# A nanobody against a Brevundimonas monooxygenase

Our target is the antibiotic biosynthesis monooxygenase from Brevundimonas sp.

Here is its sequence: MYGLITRLTANPGQREALTELLVGGLAYRPGCLSYIVALDPQTHDGLWVTEVWMDEAAHKASLAMPETKSFTTRGWPMIATMHDTVVTQPVGGLGLD

And here is the starting nanobody, numbered sequentially along the chain: QVQLQESGGGLVQPGGSLRLSCAASGRISSYANYSWFRQAPGKEREFVATAVQLWDNTFYADSVQGRFTVSRDNAKNTVYLQMNSLKPEDTAVYYCAIGGSSRNDENYRYWGQGTQVTVSS

In silico complex, binder last:
């Protein structure tokens, strides 16, 4: 499994719209095993995206999909900062069986 | 520590092309975002383009859309800016930055020293 953890800061007033875009547009791609968007309760604009993929190739293939490009093109203007992404190697968990 | 070095600037005629390079050294995440900014004399530094690795997508300022292309060579930790159909208005110092994927230059941790691009007959 191939894991990605990303922290985002939305533009002021745009966190809710960005969350809806990410969940609605990017969560349901082939080879994606988990896609969780969580608000940062310590900030007004912060959020986390936790992804688990079957493998790195599945994630890479998803980025070539026209639907993925459409959603990321719409999402980027809502983002003040896309912080560093942490790569992980998920070994399991409830819901990943 | 990350160090950035731009290259490829120079003097070019209107309608011409240049390719800028930004070589990064030091400890850099495989998902680091590279961005290009520029500053013309008497103007504020402005966003030009970004390569967002997580999304494998690129984004451009309206003024350069369709003329400039940003690309990345992950094996070399190098980002490129291909500038085509250059106009006198593109004359500026061009800066490479790493840290954020934002049009706001305040959100970037690391900056190169800049390379001059001059578009003149």
């Amino acid at each position: 499994m191939y894991g990605l953890i990303t922290r985002l800061t939305a533009n002021p007033g745009q966190r809710e719209a960005l969350t809806e875009l990410l969940v609605g547009g990017l969560a349901y791609r082939p080879g994606c095993l988990s896609y969780i968007v969580a608000l940062d309760p310590q900030t007004h604009d912060g959020l986390w995206v936790t992804e688990v993929w079957m493998d790195e190739a599945a994630h890479k293939a998803s980025l070539a999909m026209p639907e993925t490009k459409s959603f990321t093109t719409r999402g980027w203007p809502m983002i003040a900062t896309m912080h560093d992404t942490v790569v992980t190697q998920p070994v399991g968990g409830l819901g990943l069986d | 520590q990350v160090q950035l070095q731009e290259s490829g600037g120079g003097l070019v005629q209107p309608g011409g092309s240049l390719r800028l390079s930004c070589a990064a050294s030091g400890r850099i995440s495989s998902y680091a975002n590279y961005s290009w900014f520029r500053q013309a004399p008497g103007k504020e530094r402005e966003f030009v383009a970004t390569a967002v690795q997580l999304w494998d997508n690129t984004f451009y300022a309206d003024s350069v859309q369709g003329r400039f292309t940003v690309s990345r060579d992950n094996a070399k930790n190098t980002v490129y800016l291909q500038m085509n159909s250059l106009k006198p208005e593109d004359t500026a110092v061009y800066y490479c930055a790493i840290g954020g994927s934002s049009r706001n230059d305040e959100n970037y941790r690391y900056w190169g020293q800049g390379t001059q691009v001059t578009v003149s007959s």

Every structure and binding outcome here is computed, and none has been checked by experiment.

## The strands and the Trp76 helix

We begin with Tyr31→Phe in the binder's CDR1, and this sequence is predicted to bind about as tightly as the start, which remains our baseline. Tyr31 hydrogen-bonds to target Tyr2 and rests against Leu4, His59, Thr85 and Val87. Without the hydroxyl, the Tyr2 and His59 contacts go while the other three stay, suggesting that the hydroxyl contributes little.

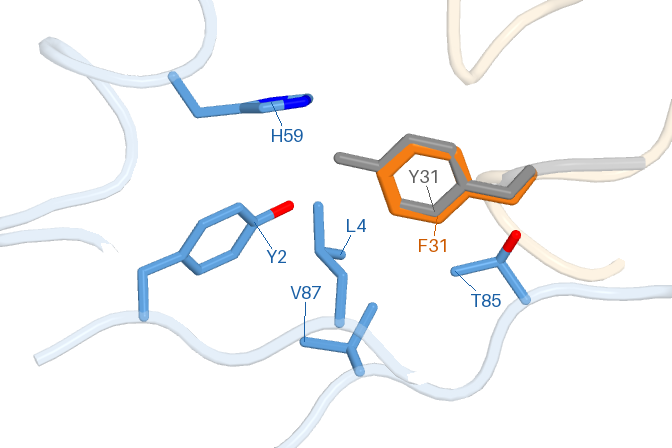
Tyr31→Phe, with the old side chain gray, the new one orange, and target Tyr2, Leu4, His59, Thr85 and Val87 blue. These views use one predicted model apiece and draw its polar contacts as dashes; a bond that most other predictions lack is treated as absent in the text.

If we apply Asn57→Arg, Arg103→Tyr and Asn107→Ser together, predicted binding goes down. Arg57 keeps the hydrogen bonds to target Thr72 and Thr73 and adds one to the Lys69 backbone, while Tyr103 gains one to target Asn11. But Ser107 gives up the bond to target Thr81, and binder Phe59 loses contact with target Thr72 and Thr73. Those losses may outweigh the gains, though we cannot blame any one replacement.

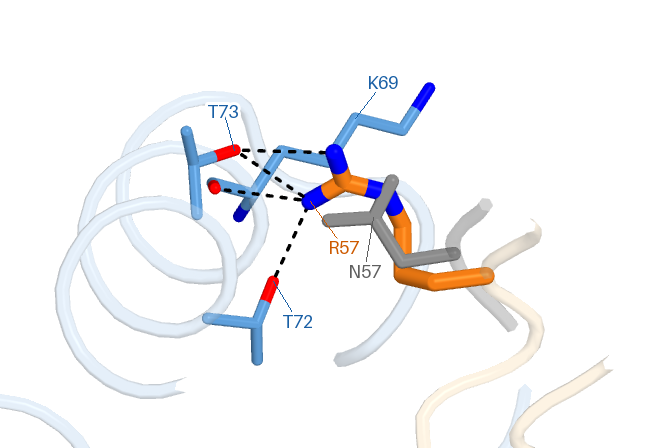
Asn57→Arg beside target Lys69, Thr72 and Thr73.

What Phe59→Tyr in CDR2 does to predicted binding is reduce it. Phenylalanine lies across Thr72, Thr73 and Trp76 on a target helix. Tyrosine keeps only Trp76, and binder Asn57 loses its bond to target Thr73, so the added hydroxyl seems to disturb how this loop sits.

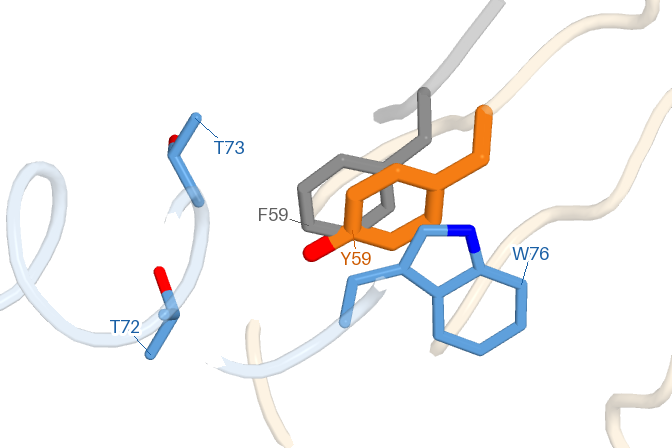
Phe59→Tyr with target Thr72, Thr73 and Trp76.

With Ser101→Ala in CDR3, modelled engagement of the target intensifies. Serine makes a backbone hydrogen bond with target Trp76. Alanine instead nestles against that tryptophan and bonds, backbone to backbone, with target Met82. A methyl group probably suits the aromatic neighbor better than a hydroxyl does, letting the loop settle along the strand. This mutant becomes our baseline.

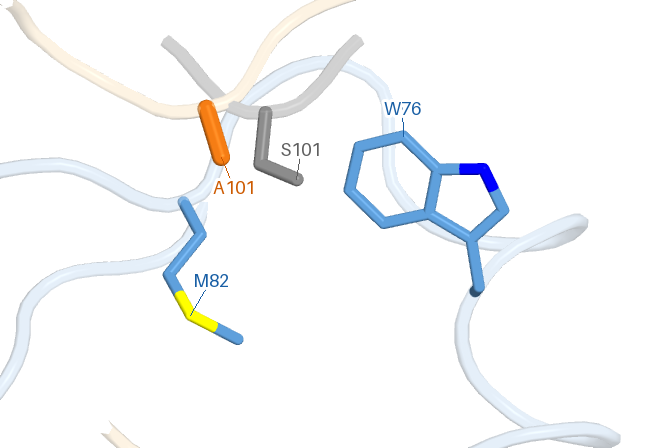
Ser101→Ala with target Trp76 and Met82.

## Around target Asp84

In models of the complex, the Tyr31→Val mutant binds about as favorably as the baseline, and we leave it behind. The shorter valine still touches target Thr85 and Val87 but no longer reaches Tyr2, Leu4 or His59. Meanwhile binder Gly100 gains a backbone bond to target Asp84. Either that compensates, or the ring matters less than its contacts suggest.

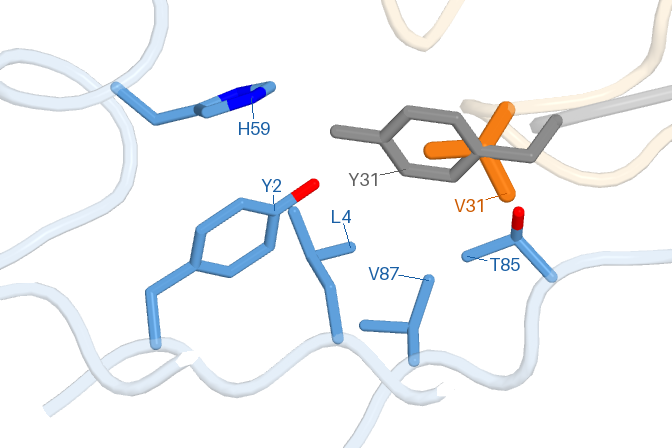
Tyr31→Val among target Tyr2, Leu4, His59, Thr85 and Val87.

For predicted binding, the combination of Ala32→Ser, Gln53→Trp and Asn107→Tyr is beneficial. Positions 32 and 53 start with no lasting contact. Now Ser32 hydrogen-bonds to target Asp84, and Trp53 covers target Leu4, Thr85 and Val87. Tyr107 still leans on target Thr81, trading the hydrogen bond there for packing and a bond with His83.

The neighbors respond too. Binder Asn33 gains bonds to target Asp84 and the Met82 backbone, while binder Tyr31 lets go of target Tyr2, Leu4 and His59. The new rings plausibly bury more strand surface, but the credit belongs to the group, and all three replacements enter the baseline.

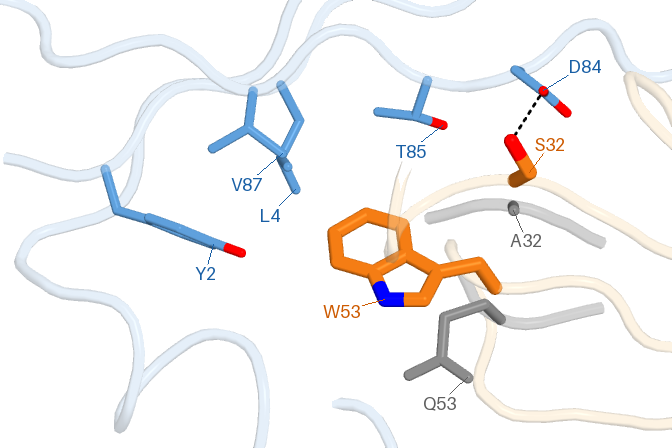
Gln53→Trp and Ala32→Ser with target Tyr2, Leu4, Asp84, Thr85 and Val87.

The sequence containing Gly99→Ala is predicted to bind with essentially unchanged tightness. Both residues only graze target Asp84 from this CDR3 position, so the methyl appears to fit without adding anything. We keep glycine.

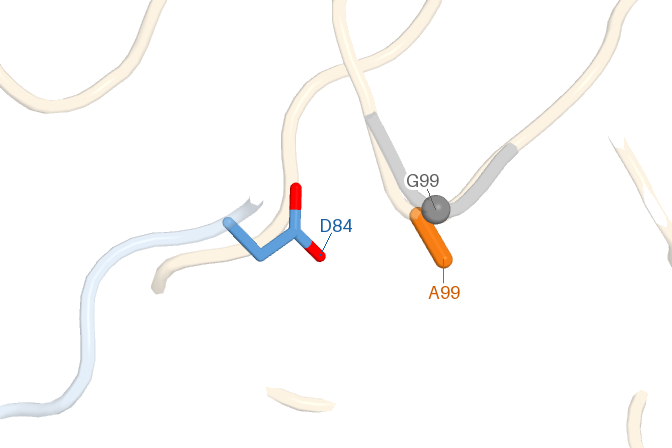
Gly99→Ala near target Asp84.

If we introduce Tyr31→Ile, Thr50→Phe and Ala101→Ile, computed binding falls sharply. Ile31 only brushes target Val87, where tyrosine packs. Phe50 and Ile101 both retain contact with target Trp76, and Ile101 keeps the backbone bond to target Met82. Yet binder Ser32 loses its bond to target Asp84, and binder Asn33 loses bonds to target Met82 and Asp84. Perhaps two bulkier groups beside one tryptophan push CDR1 out of place, though neither is tested alone.

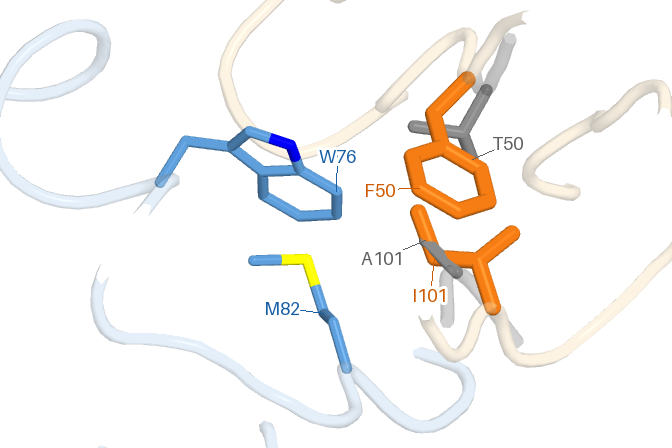
Ala101→Ile and Thr50→Phe with target Trp76 and Met82.

## CDR3 and its neighbors

What Arg103→Pro does, relative to the baseline, is reduce predicted binding. Arginine lies against target Trp76 and hydrogen-bonds to the backbone of Trp76 and Ile79. Proline keeps the packing but cannot donate a hydrogen bond, and binder Ser102 also loses its bond to target Thr81. New contacts from binder Trp55 and Tyr107 apparently fail to make up the difference.

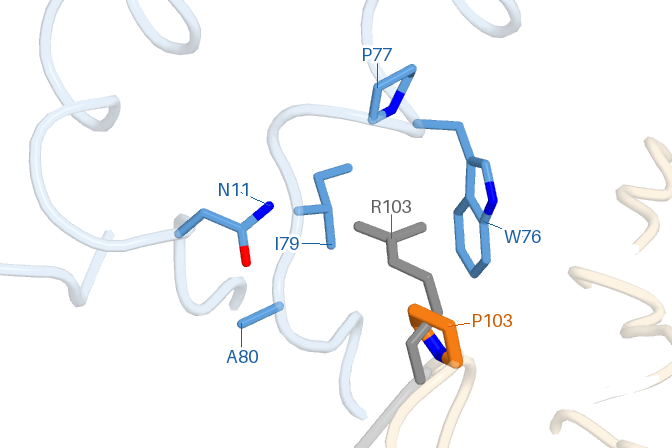
Arg103→Pro with target Asn11, Trp76, Pro77, Ile79 and Ala80.

With Ile28→Asn, Ser29→Phe, Gly100→Asp and Arg103→Pro, modelled engagement wanes. Positions 28 and 29 have no stable contact before or after. Asp100 bonds to target His83 and the Asp84 backbone, but brings its negative charge close to that of Asp84, and binder Ser32 and Asn33 lose bonds in the same area. Repulsion is plausible, but Pro103 again removes the arginine's bonds and is already unfavorable alone.

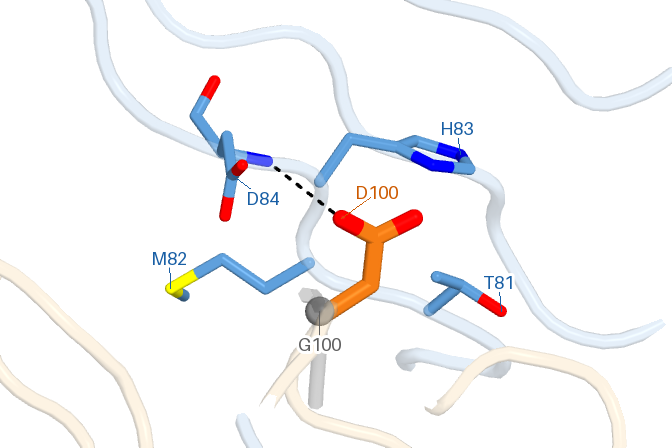
Gly100→Asp alongside target Thr81, Met82, His83 and Asp84.

In the modelled complex, the mutant carrying Trp53→Leu, Ser102→Gly and Arg103→Lys binds far less favorably than the baseline. Leu53 fails to hold target Leu4, Thr85 and Val87, although binder Tyr31 reclaims part of that patch. Gly102 loses the bonds to target Ala80 and Thr81. Lys103 merely skims target Ala80, so positive charge alone does not preserve arginine's contacts here. With three attachments weakened at once, we cannot divide up the cost.

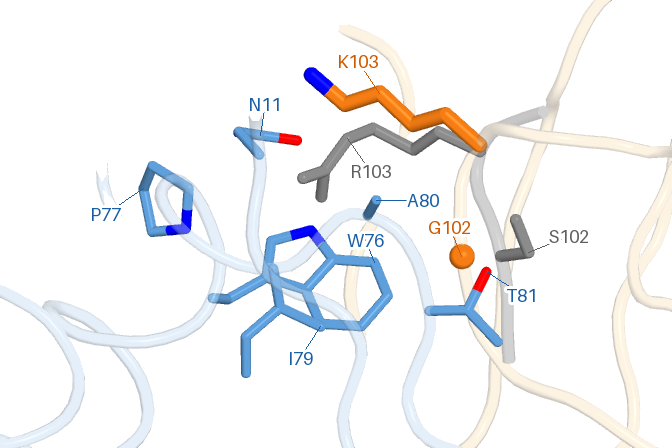
Arg103→Lys and Ser102→Gly with target Trp76, Ile79, Ala80 and Thr81.

For predicted binding, the set Thr50→Ser, Asp56→Pro, Arg103→Lys and Tyr107→Asp is very harmful. In the baseline, these positions contact target Lys69, Trp76, Ile79, Thr81 and His83, spanning helix and strand. The mutant cannot be placed reliably on the target, so we have no new contacts to explain the drop.

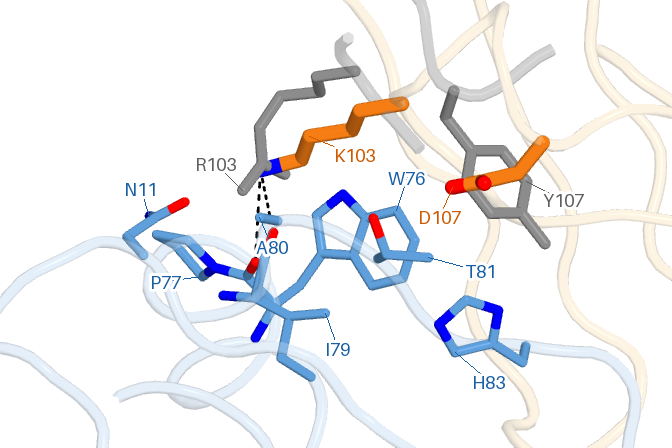
Arg103→Lys and Tyr107→Asp with target Trp76, Ile79, Thr81 and His83.

The sequence containing Gly99→Ser is expected to bind about as tightly as the baseline, so glycine stays. Serine turns a glancing contact with target Asp84 into a hydrogen bond. Why no gain? Polar groups must shed water to pair up, and that exchange may simply break even here.

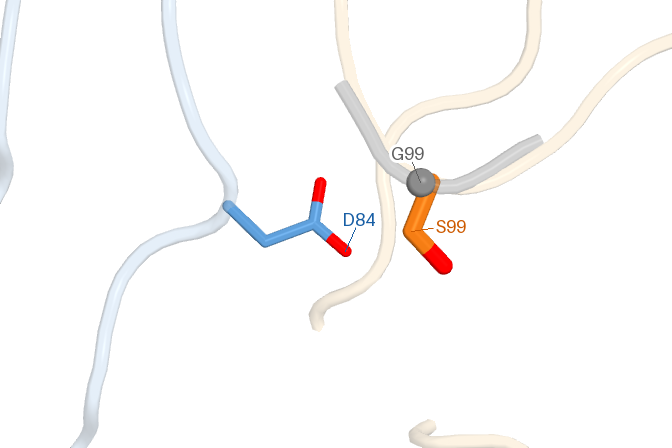
Gly99→Ser near target Asp84.

## The helical face and CDR1

If we make Ile28→Asp, Ser29→Phe, Val52→Ile and Asn57→Arg, predicted binding goes up, and all four join the baseline. Positions 28 and 29 still make no persistent contact. Ile52, one carbon larger than valine, keeps target Met82 and also reaches Trp76. Where Asn57 bonds only to target Thr72, the longer arginine adds Thr73 and the Lys69 backbone.

Elsewhere, binder Phe59 gains contact with target Thr73, binder Asn33 swaps a bond to target Asp84 for one to the His83 backbone, and binder Leu54 leaves target Met82. A better grip on the helix is a reasonable reading. Still, we have seen both Arg57 and Phe29 in less favorable mutants, and no replacement is isolated here.

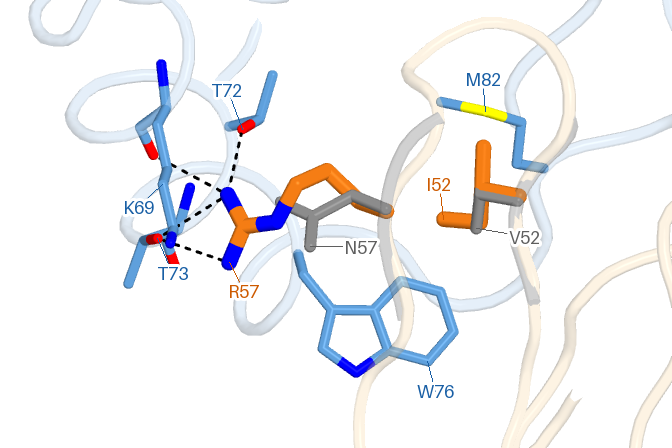
Asn57→Arg and Val52→Ile with target Lys69, Thr72, Thr73, Trp76 and Met82.

What Ser32→Arg, Arg57→Ile, Ser102→Tyr and Arg103→Trp together do to predicted binding is reduce it greatly. Each outgoing residue makes hydrogen bonds, collectively reaching the target's helix, its Ile79 to Thr81 stretch and Asp84. Lost bonds and added bulk could both matter, but the mutant's placement is too uncertain for contacts to tell us.

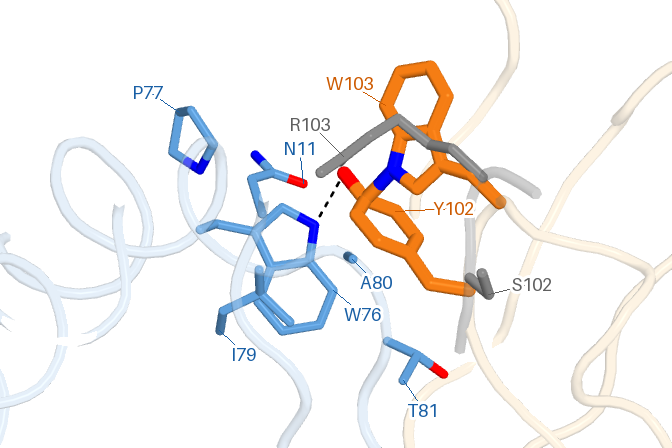
Ser102→Tyr and Arg103→Trp with target Trp76, Ile79, Ala80 and Thr81.

With Phe59→Leu, computed engagement weakens. Phenylalanine spans target Thr73 and Trp76, whereas leucine touches only Trp76. Recall that tyrosine also loses the threonine contact. Together, these mutants suggest that this spot prefers a flat ring without a polar tip.

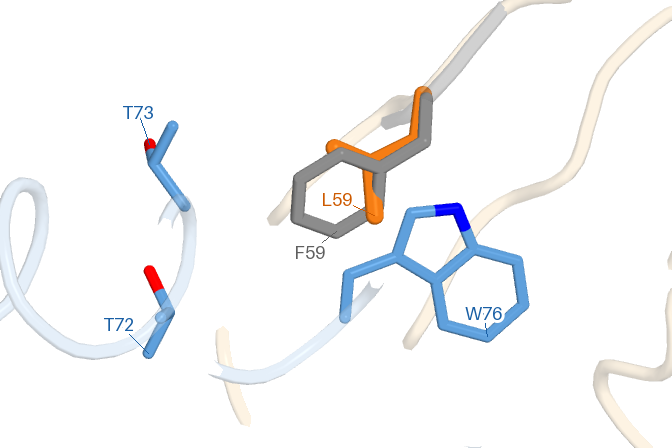
Phe59→Leu with target Thr72, Thr73 and Trp76.

In models of the complex, the Ser32→Ala mutant binds about as favorably as the baseline, which keeps its serine. Alanine loses the hydrogen bond to target Asp84, but binder Asn33 picks one up, and binder Leu54 regains target Met82. So the hydroxyl looks dispensable in this setting, hinting that the earlier gain owes more to Trp53, Tyr107 or both.

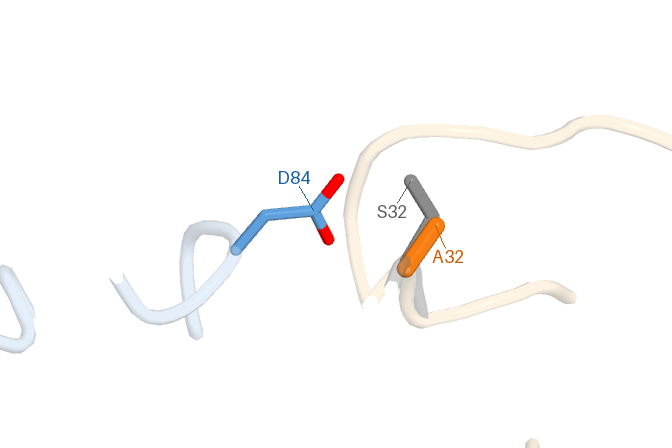
Ser32→Ala near target Asp84.

## The whole interface

Our best design carries Ile28→Asp, Ser29→Phe, Ala32→Ser, Val52→Ile, Gln53→Trp, Asn57→Arg, Ser101→Ala and Asn107→Tyr. It is predicted to bind far better than the start, and its interface is modelled with confidence.

Here is its sequence: QVQLQESGGGLVQPGGSLRLSCAASGRDFSYSNYSWFRQAPGKEREFVATAIWLWDRTFYADSVQGRFTVSRDNAKNTVYLQMNSLKPEDTAVYYCAIGGASRNDEYYRYWGQGTQVTVSS

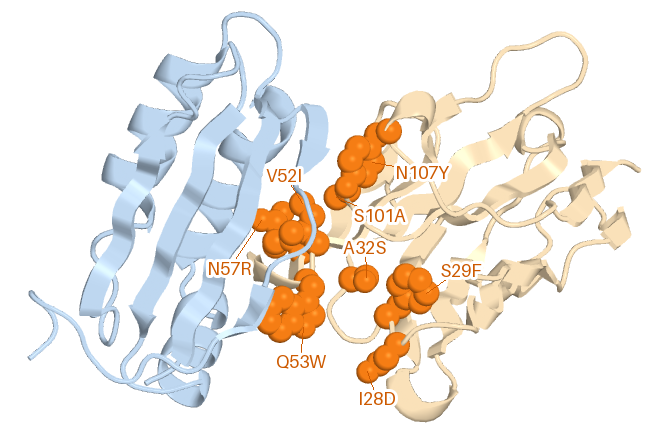
The final complex, with the target pale blue, the binder pale orange, and side chains that differ from the start as orange spheres.

So what does this target want? Around its Trp76 and Met82, the predictions favor closely fitted nonpolar groups from the binder. Alanine at 101 is the one improvement isolated by a single replacement, and phenylalanine at 59 outperforms both tyrosine and leucine. Binder Ile52 and Trp55 also line this region. On the target's strands, the favored combination uses broad aromatics: Trp53 over target Leu4, Thr85 and Val87, and Tyr107 against target Thr81 and His83.

Around that packing, the predictions favor hydrogen bonds, many of them to the target's backbone. The binder supplies these through long arginines at 103 and, with less direct evidence, 57, and through the compact polar residues Asn33 and Ser102. Its positions 31, 32 and 99 tolerate the single replacements tried, without benefit.

Finally, the predictions argue against proline at binder position 103. More tentatively, because these changes come in groups, they discourage bulk at 50 and 101, a negative charge at 100 beside target Asp84, and removing several hydrogen-bonding side chains at once.